Designing a minibinder against bis(5'-nucleosyl)-tetraphosphatase

The starting design is a helical minibinder of 63 residues that rests mainly through its first and fourth helices on the target, the symmetrical bis(5'-nucleosyl)-tetraphosphatase from Eubacteriales. All structures and binding effects described here are computed, not measured.

Target sequence: MWSKEQILQHLKENLKESRYNHTLGVVDMAKRLADINGVDQERAELAALIHDCAKNLHIDELFKILQDNSIEVDEIERISPQLLHGKVGAVLGEKLMNISDKEILSAVKYHTTGKANMSTLEKIIYIADYIEPNRNFDGVDKLREITIENLDRGVLGGIDNTLVYIIKNGGLIHPNTVEARNYLINTLKEVNK

Starting design: DEERLRELAAELFIAFRYYGYDPEFLKKLLGEDGELTEETEEALKYMSENDREEFEDFLEEFQ

Computed backbone of the complex, before any changes:
């Protein structure tokens, strides 16, 4: 497995400065949420470091990497190929950086769309990407407060914000995001019983 | 109106994070001359410097 130093150097060479700064922000938030939620901070840091490693790749290169590794592209991803950066990032984490932790790779793979039954690490990476310290969109401070108090409610809030804006703008919704929301809603109902 | 501009900035951020590039969404940000609408340009001021730079870099690739 690559060292942290090797990963950081790769990111500096392959990401624009703004994306690199975002990645460091996600590391900071993910480690904080990991500490609060009983997840290994080093695992959270690694997942955060690599989550966007494919972000600045050209779309043709995203498709080529997936094809070379026999990984399927679904209909929504073909229409919105930027969604592929999570899948490609997981491939690079596994094949280039020799990361074998399947939960870390899954957190990278699903960090944009979410999925049904996300692990605590997967939830942390999903919401950390959304609320990391460099974000200043309206409502982000409140969402940070909610997330620190209850990770599941924070993730639900991020998903809901995303779905509201997608629907308002007439965009396509990836089924994974719907399934992620449904799973969280049902989980929160069971806890409140 | 500041509240509307902040809402539009949040919409830009979310669209960017989820879609990356979506020609139909981006067309809503442009006027008939192919330039960013005045409202969109004002909304960019309510994004963080980091998020604004990412949005602007993305627009250069689109155009």
């Amino acid at each position: 497995m690559w060292s942290k130093e090797q990963i950081l150097q790769h990111l500096k060479e392959n990401l624009k400065e703004s994306r690199y700064n975002h990645t460091l922000g996600v590391v900071d938030m993910a480690k904080r949420l990991a500490d609060i939620n009983g997840v290994d901070q080093e695992r959270a840091e690694l997942a955060a470091l690599i989550h966007d490693c494919a972000k600045n790749l050209h779309i043709d290169e995203l498709f080529k990497i997936l094809q070379d590794n026999s990984i399927e592209v679904d209909e929504i991803e073909r229409i919105s190929p930027q969604l592929l950066h999570g899948k490609v990032g997981a491939v690079l984490g596994e094949k280039l950086m020799n990361i074998s932790d399947k939960e870390i790779l899954s957190a990278v793979k699903y960090h944009t769309t979410g999925k049904a039954n996300m692990s605590t690490l997967e939830k942390i990476i999903y919401i950390a990407d959304y609320i990391e310290p460099n974000r200043n969109f309206d409502g982000v401070d409140k969402l940070r407060e909610i997330t620190i108090e209850n990770l599941d409610r924070g993730v639900l809030g991020g998903i809901d914000n995303t779905l509201v804006y997608i629907i308002k703008n007439g965009g396509l919704i990836h089924p994974n995001t719907v399934e992620a929301r449904n799973y969280l809603i049902n989980t929160l109902k069971e806890v409140n019983k | 109106d500041e509240e509307r501009l902040r809402e539009l900035a949040a919409e830009l951020f979310i669209a960017f994070r989820y879609y990356g590039y979506d020609p139909e969404f981006l067309k809503k940000l442009l006027g008939e001359d192919g330039e960013l609408t005045e409202e969109t340009e004002e909304a960019l001021k309510y994004m963080s410097e980091n998020d604004r730079e990412e949005f602007e870099d993305f627009l250069e690739e689109f155009q």

Helix 1 supplies most of the packing. Binder F13 lies against target Y130, R135 and F137, and binder I14 against target N161, T162 and Y165. Binder R17 forms a salt bridge with target D129, while binder Y18 hydrogen bonds to target T177 and the backbone of H174. Acidic binder residues pair with basic ones on the target: E7 and E11 with K168 and, from helix 4, D51 with R135, E54 with R19 and D57 with K16.

Each candidate is compared with the parent sequence, meaning the best design so far.

1. The E7Y and E61I variant is predicted to show weaker binding than the parent sequence. In helix 1, binder E7 gives up its salt bridge with target K168, and the tyrosine instead hydrogen bonds to that lysine and leans on target Y165. Binder position 61, in helix 4, has no steady contact before or after. The lost charge pair is a plausible cause, but the two mutations are not tested separately.

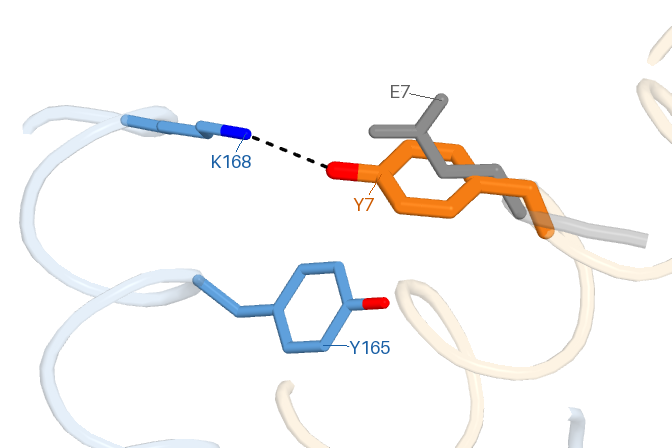
E7Y beside target Y165 and K168, with the old side chain in gray, the new one in orange and target residues in blue. These views use one predicted model apiece and draw its polar contacts as dashes; the discussion ignores those that don't recur across predictions.

2. For the D57P variant, the interface is predicted to bind about the same. Proline in helix 4 removes the salt bridge with target K16 and makes no steady contact of its own. Although proline usually disturbs a helix, neither that tendency nor the missing charge seems to cost much here. The parent sequence is kept.

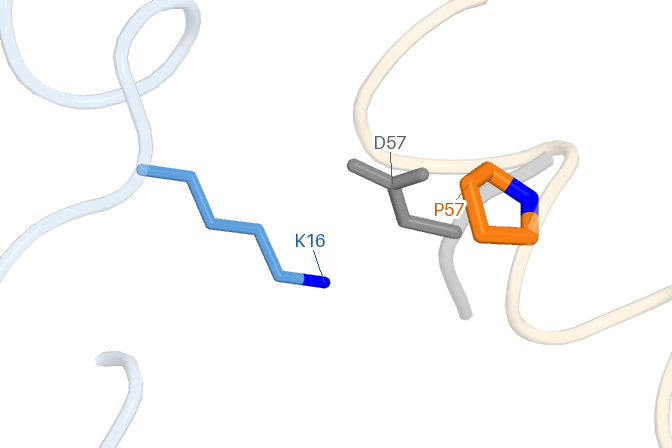
D57P and target K16.

3. With E11D, predicted affinity for the target is roughly maintained. The shorter acid in helix 1 no longer packs against target K168, but it keeps the salt bridge to it and still touches target Y165. A loss of reach appears tolerable while that polar link survives. The mutation is not carried forward.

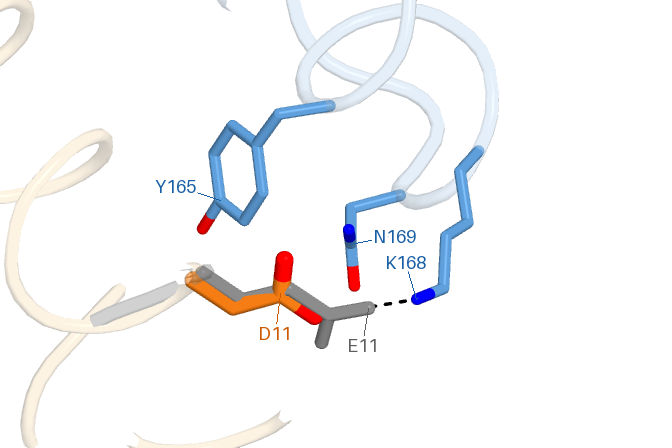
E11D with target Y165, K168 and N169.

4. With D57E, the modelled hold of the binder on the target is essentially unchanged. The longer acid in helix 4 still rests against target K16 but loses the salt bridge. Together with the proline result, this suggests that the charge pair adds little to the starting design, which remains the parent sequence.

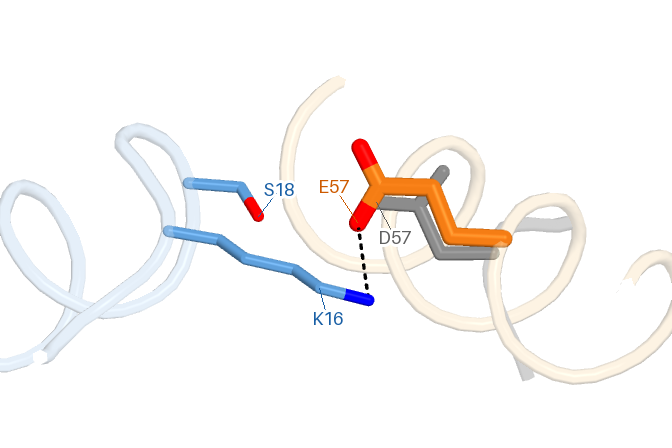
D57E near target K16 and S18.

5. Assuming the binder acquires E7F and R17E, both in helix 1, the complex is expected to be less stable. In the parent sequence, these positions form salt bridges with target K168 and D129, respectively. The candidate cannot be placed reliably on the target, so its contacts are unknown. An acid facing D129 may be repelled, and phenylalanine cannot pair by charge with K168, so either mutation could contribute.

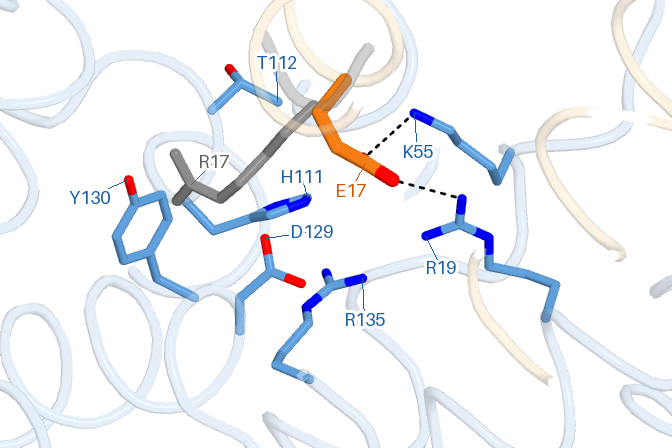
R17E, with target residues including H111, D129, Y130 and R135.

6. The R17N and E61S variant is expected to bind more weakly than the parent sequence. Binder R17 pairs with target D129, lies against Y130 and hydrogen bonds to the backbones of H111 and Y126. Asparagine exchanges all this for a hydrogen bond to target R135, while binder S61 only grazes target I59. The shorter, neutral residue at 17 is the likelier cause, though it is not isolated.

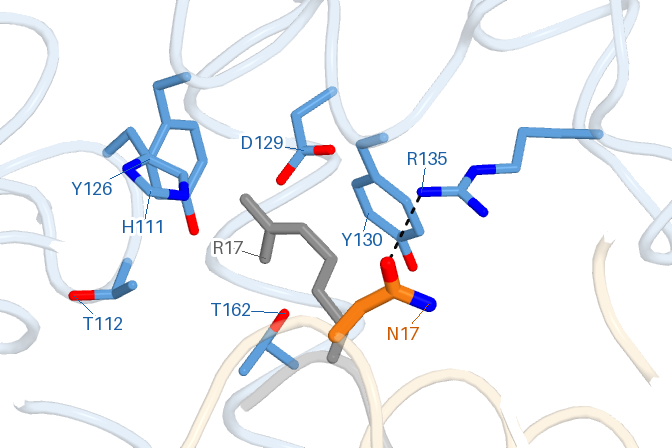
R17N among target H111, Y126, D129, Y130 and R135.

7. For the Y19G and N50Y variant, the interface is predicted to bind better. In helix 4, binder N50 contacts only target S18, whereas the tyrosine spreads across S18, R19 and H22. In the loop after helix 1, glycine trades the packing of binder Y19 against target I166 for light contact with target S80, Q82 and I166. Binder E7 and A10 also settle against target Y165. The broader aromatic contact, a more flexible loop or both may help. Both mutations enter the parent sequence.

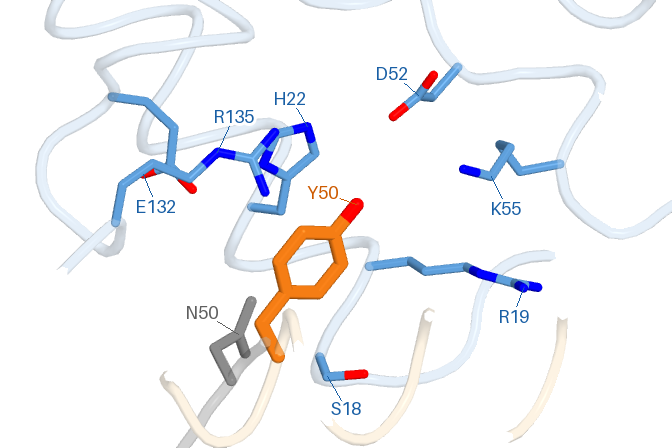
N50Y, with target residues including S18, R19 and H22.

8. With E11L, predicted affinity worsens sharply. Leucine keeps this helix 1 position against target Y165 but cannot form the salt bridge with target K168. No other contact changes, which suggests that the site needs a polar interaction as well as packing.

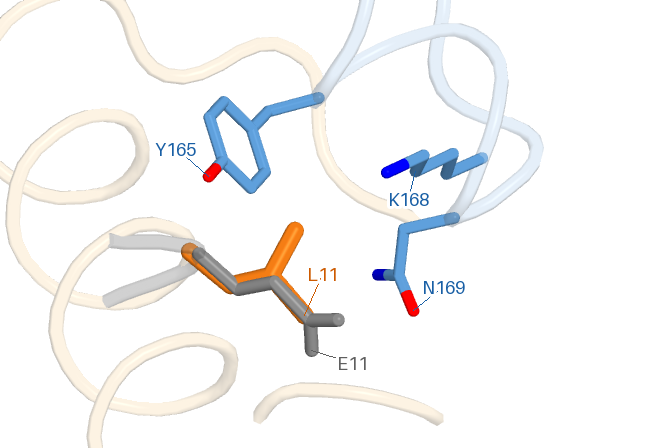
E11L with target Y165, K168 and N169.

9. With F25S, the modelled hold on the target loosens greatly. Binder F25, in helix 2, rests on target N169. Serine instead hydrogen bonds to the backbone of target G170, and the binder shifts, so that its F13 and R17 lose their packing against target Y130. The large nonpolar ring may act as a support that sets the binder's position.

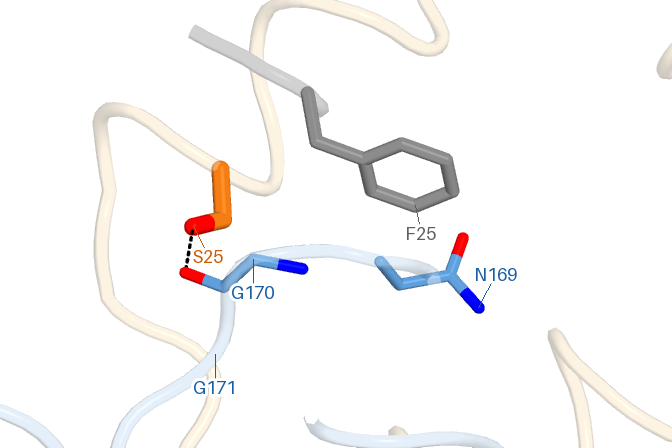
F25S beside target N169, G170 and G171.

10. Assuming the binder acquires E11R, the complex is expected to be more stable. The salt bridge from this helix 1 position to target K168 disappears, but arginine lies along target Y165, K168 and N169 and hydrogen bonds to N169 and the K168 backbone. Binder R11 and D22 also bond to target N169 through their own backbones. Arginine's reach and hydrogen bond donors seem to outweigh the like charge of the lysine, which remains paired with binder E7. E11R joins the parent sequence.

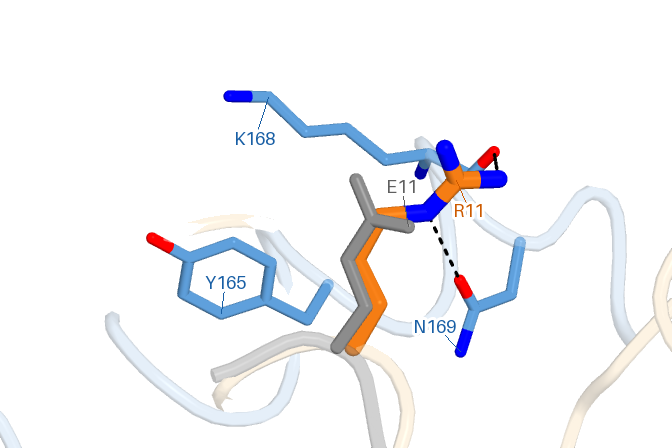
E11R with target Y165, K168 and N169.

11. The E54I variant is predicted to show much weaker binding than the parent sequence. Binder E54, in helix 4, now forms salt bridges with target R19 and K55. Isoleucine touches both residues but offsets neither charge, so this basic patch appears to need an acidic partner.

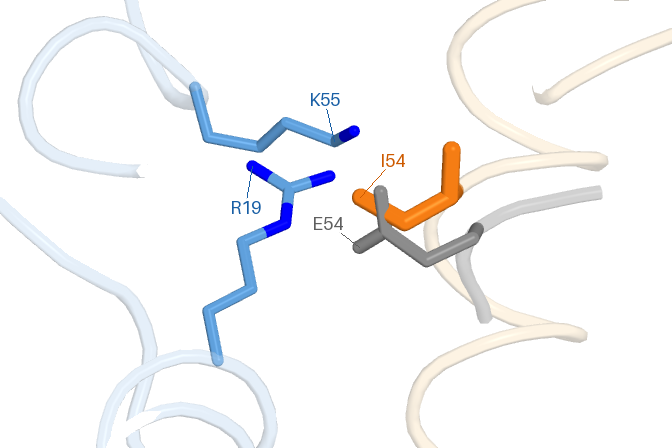
E54I with target R19 and K55.

12. For the R17S and M47F variant, the interface is computed to bind worse. Serine in helix 1 loses the salt bridge to target D129 and the packing against Y130, and merely brushes target Q82. Binder loop position 47 hardly meets target N136 with either side chain. The contacts point to the loss of arginine, although an effect of M47F cannot be excluded.

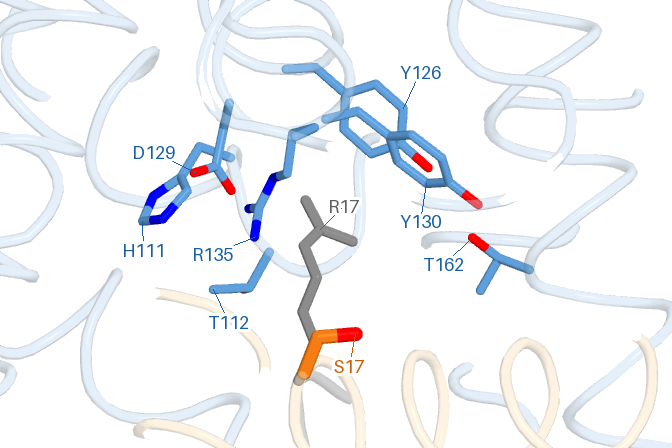
R17S, with target residues including D129, Y130 and R135.

13. With F13Y, predicted affinity falls steeply. The ring in helix 1 still sits against target Y130, R135 and F137, and the residue gains a hydrogen bond to R135. Elsewhere, binder A15 loses its backbone hydrogen bond to target Q82, and binder E54 its salt bridge to target K55. The hydroxyl may be costly to accommodate, but the local contacts do not explain so large a drop.

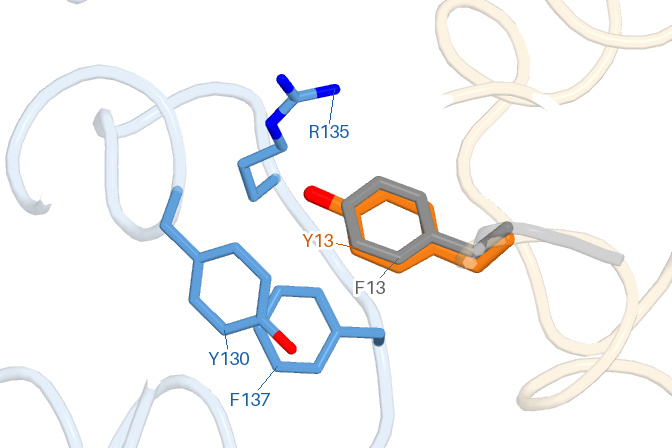
F13Y against target Y130, R135 and F137.

14. With F25H, the computed hold on the target loosens greatly. Histidine in helix 2 contacts target N169 and G170 and hydrogen bonds to the N169 backbone. Yet the binder shifts, and its F13 again loses target Y130. Both serine and histidine gain a hydrogen bond while displacing the binder, which suggests that phenylalanine's nonpolar bulk matters more than such a bond.

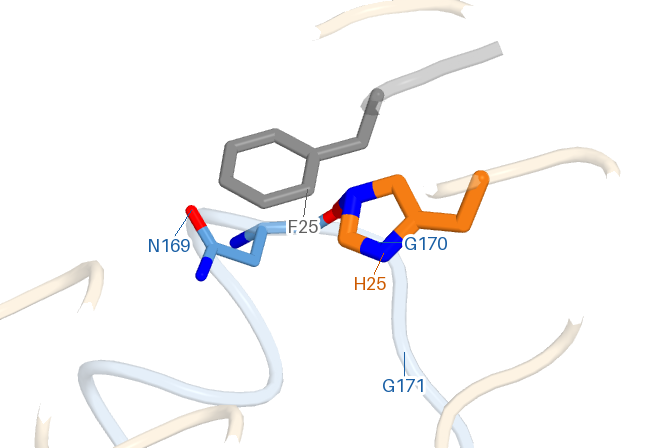
F25H beside target N169, G170 and G171.

15. Assuming the binder acquires R17L and M47F, the complex is predicted to be less stable. Leucine preserves the packing against target Y130 but not the salt bridge with D129, and binder F47 stays at the fringe near target N136. Binder Y50 also moves from target R19 and H22 to N21. Packing alone seems a poor substitute for arginine, though the second mutation again clouds the attribution.

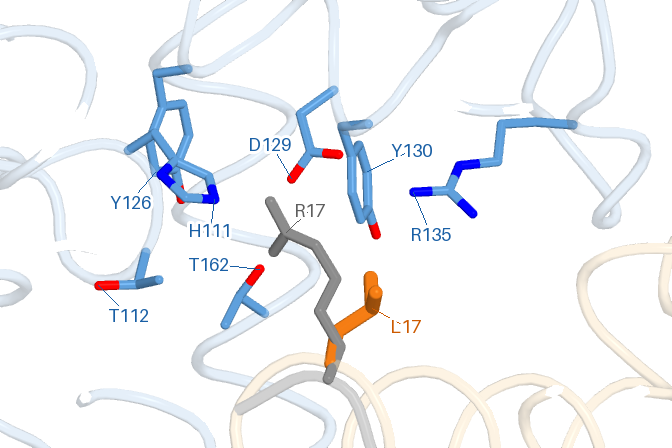
R17L, with target residues including D129, Y130 and R135.

16. The Y50H variant is expected to show weaker binding than the parent sequence. Histidine in helix 4 keeps contact with target S18, R19 and H22 and adds a hydrogen bond to R19, while binder R11 loses its packing against target K168. The contacts give no clear explanation, though the larger tyrosine ring may cover this surface better.

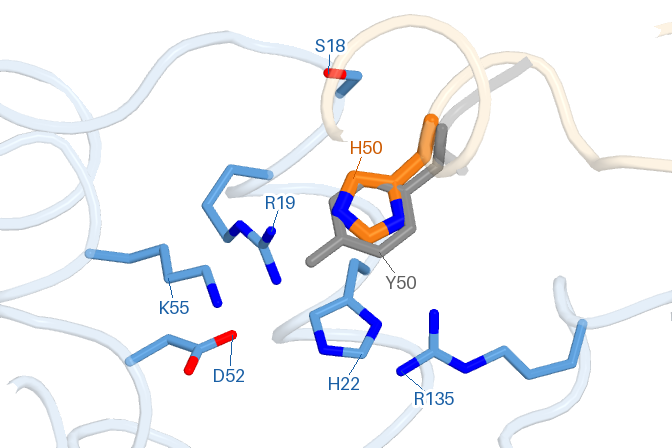
Y50H, with target residues including S18, R19 and H22.

17. For the E53W variant, the interface is predicted to bind far worse. Binder E53, in helix 4, hydrogen bonds to target S18, whereas tryptophan only rests against it. Along the same helix, binder Y50 loses target R19 and binder E61 loses target I59. The bulky ring may unsettle its neighbors in addition to removing a polar contact.

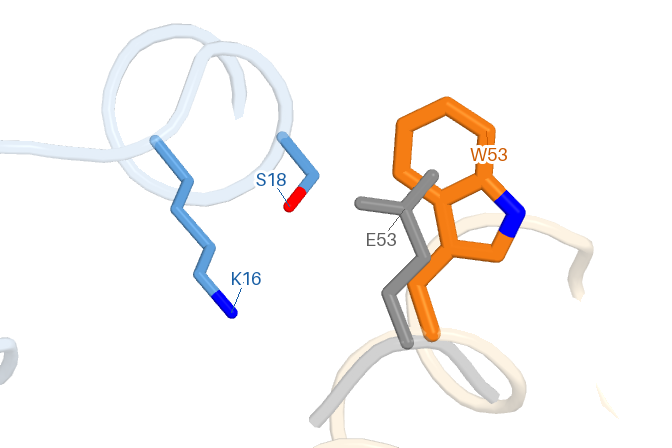
E53W near target K16 and S18.

18. With R6D and E61L, predicted affinity worsens markedly. In helix 1, binder R6 lies against target D138, and aspartate puts a like charge there. In helix 4, binder E61 touches target I59 and hydrogen bonds to its backbone, while leucine scarcely reaches it. The binder shifts, and its R11 loses hydrogen bonds with target K168 and N169. Repulsion, the lost I59 contact or both may be responsible.

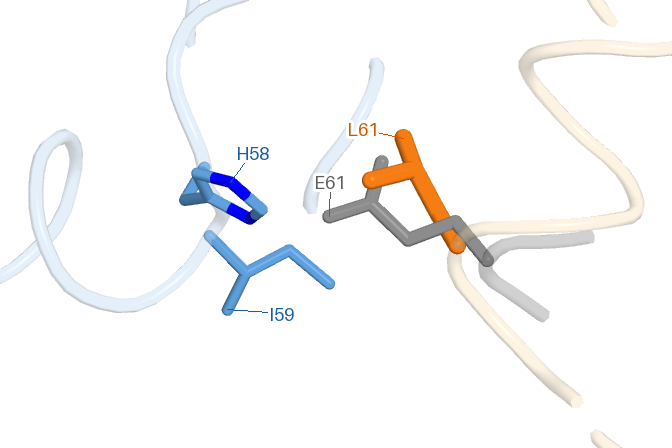
E61L beside target H58 and I59.

The best design overall carries E11R, Y19G and N50Y. It is predicted to bind far better than the starting design, and its interface is modelled with confidence.

Final design: DEERLRELAARLFIAFRYGGYDPEFLKKLLGEDGELTEETEEALKYMSEYDREEFEDFLEEFQ

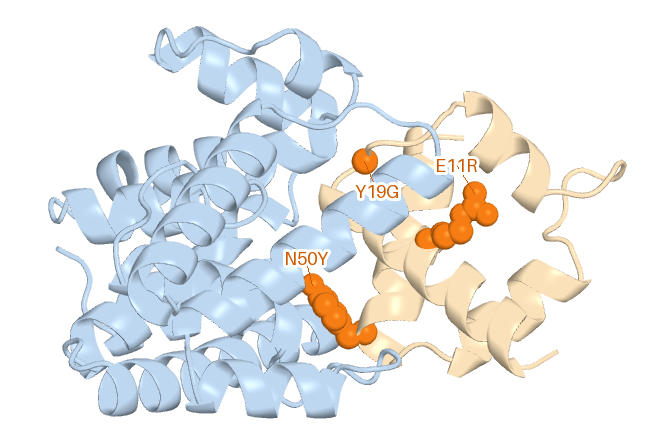
The whole final complex, with the target in pale blue, the binder in pale orange and the side chains that differ from the start as orange spheres.

Against this target, the predictions favor a helix 1 that combines nonpolar packing with long polar side chains. Arginine is the best residue tried at binder position 11, where it follows target Y165, K168 and N169. Phenylalanine is preferred to tyrosine at binder position 13. Arginine at 17 pairs with target D129, and every candidate lacking it fares worse, although each has a second mutation. Binder I14 and Y18 pack around target T162, but their importance is untested.

Beyond helix 1, the predictions favor phenylalanine at binder position 25, tyrosine at 50 together with glycine at 19, and glutamates at 53 and 54, the former facing target S18 and the latter target R19 and K55. Binder position 57 tolerates change, at least in the starting design.

The predictions disfavor hydrophobic replacements for the polar binder residues at 11, 53 and 54, polar replacements at 25 and, less certainly, an acid next to target D138 or the loss of binder E61. They also caution against judging a mutation by an added hydrogen bond: F13Y, F25S, F25H and Y50H each gain one, yet all are predicted to bind more weakly.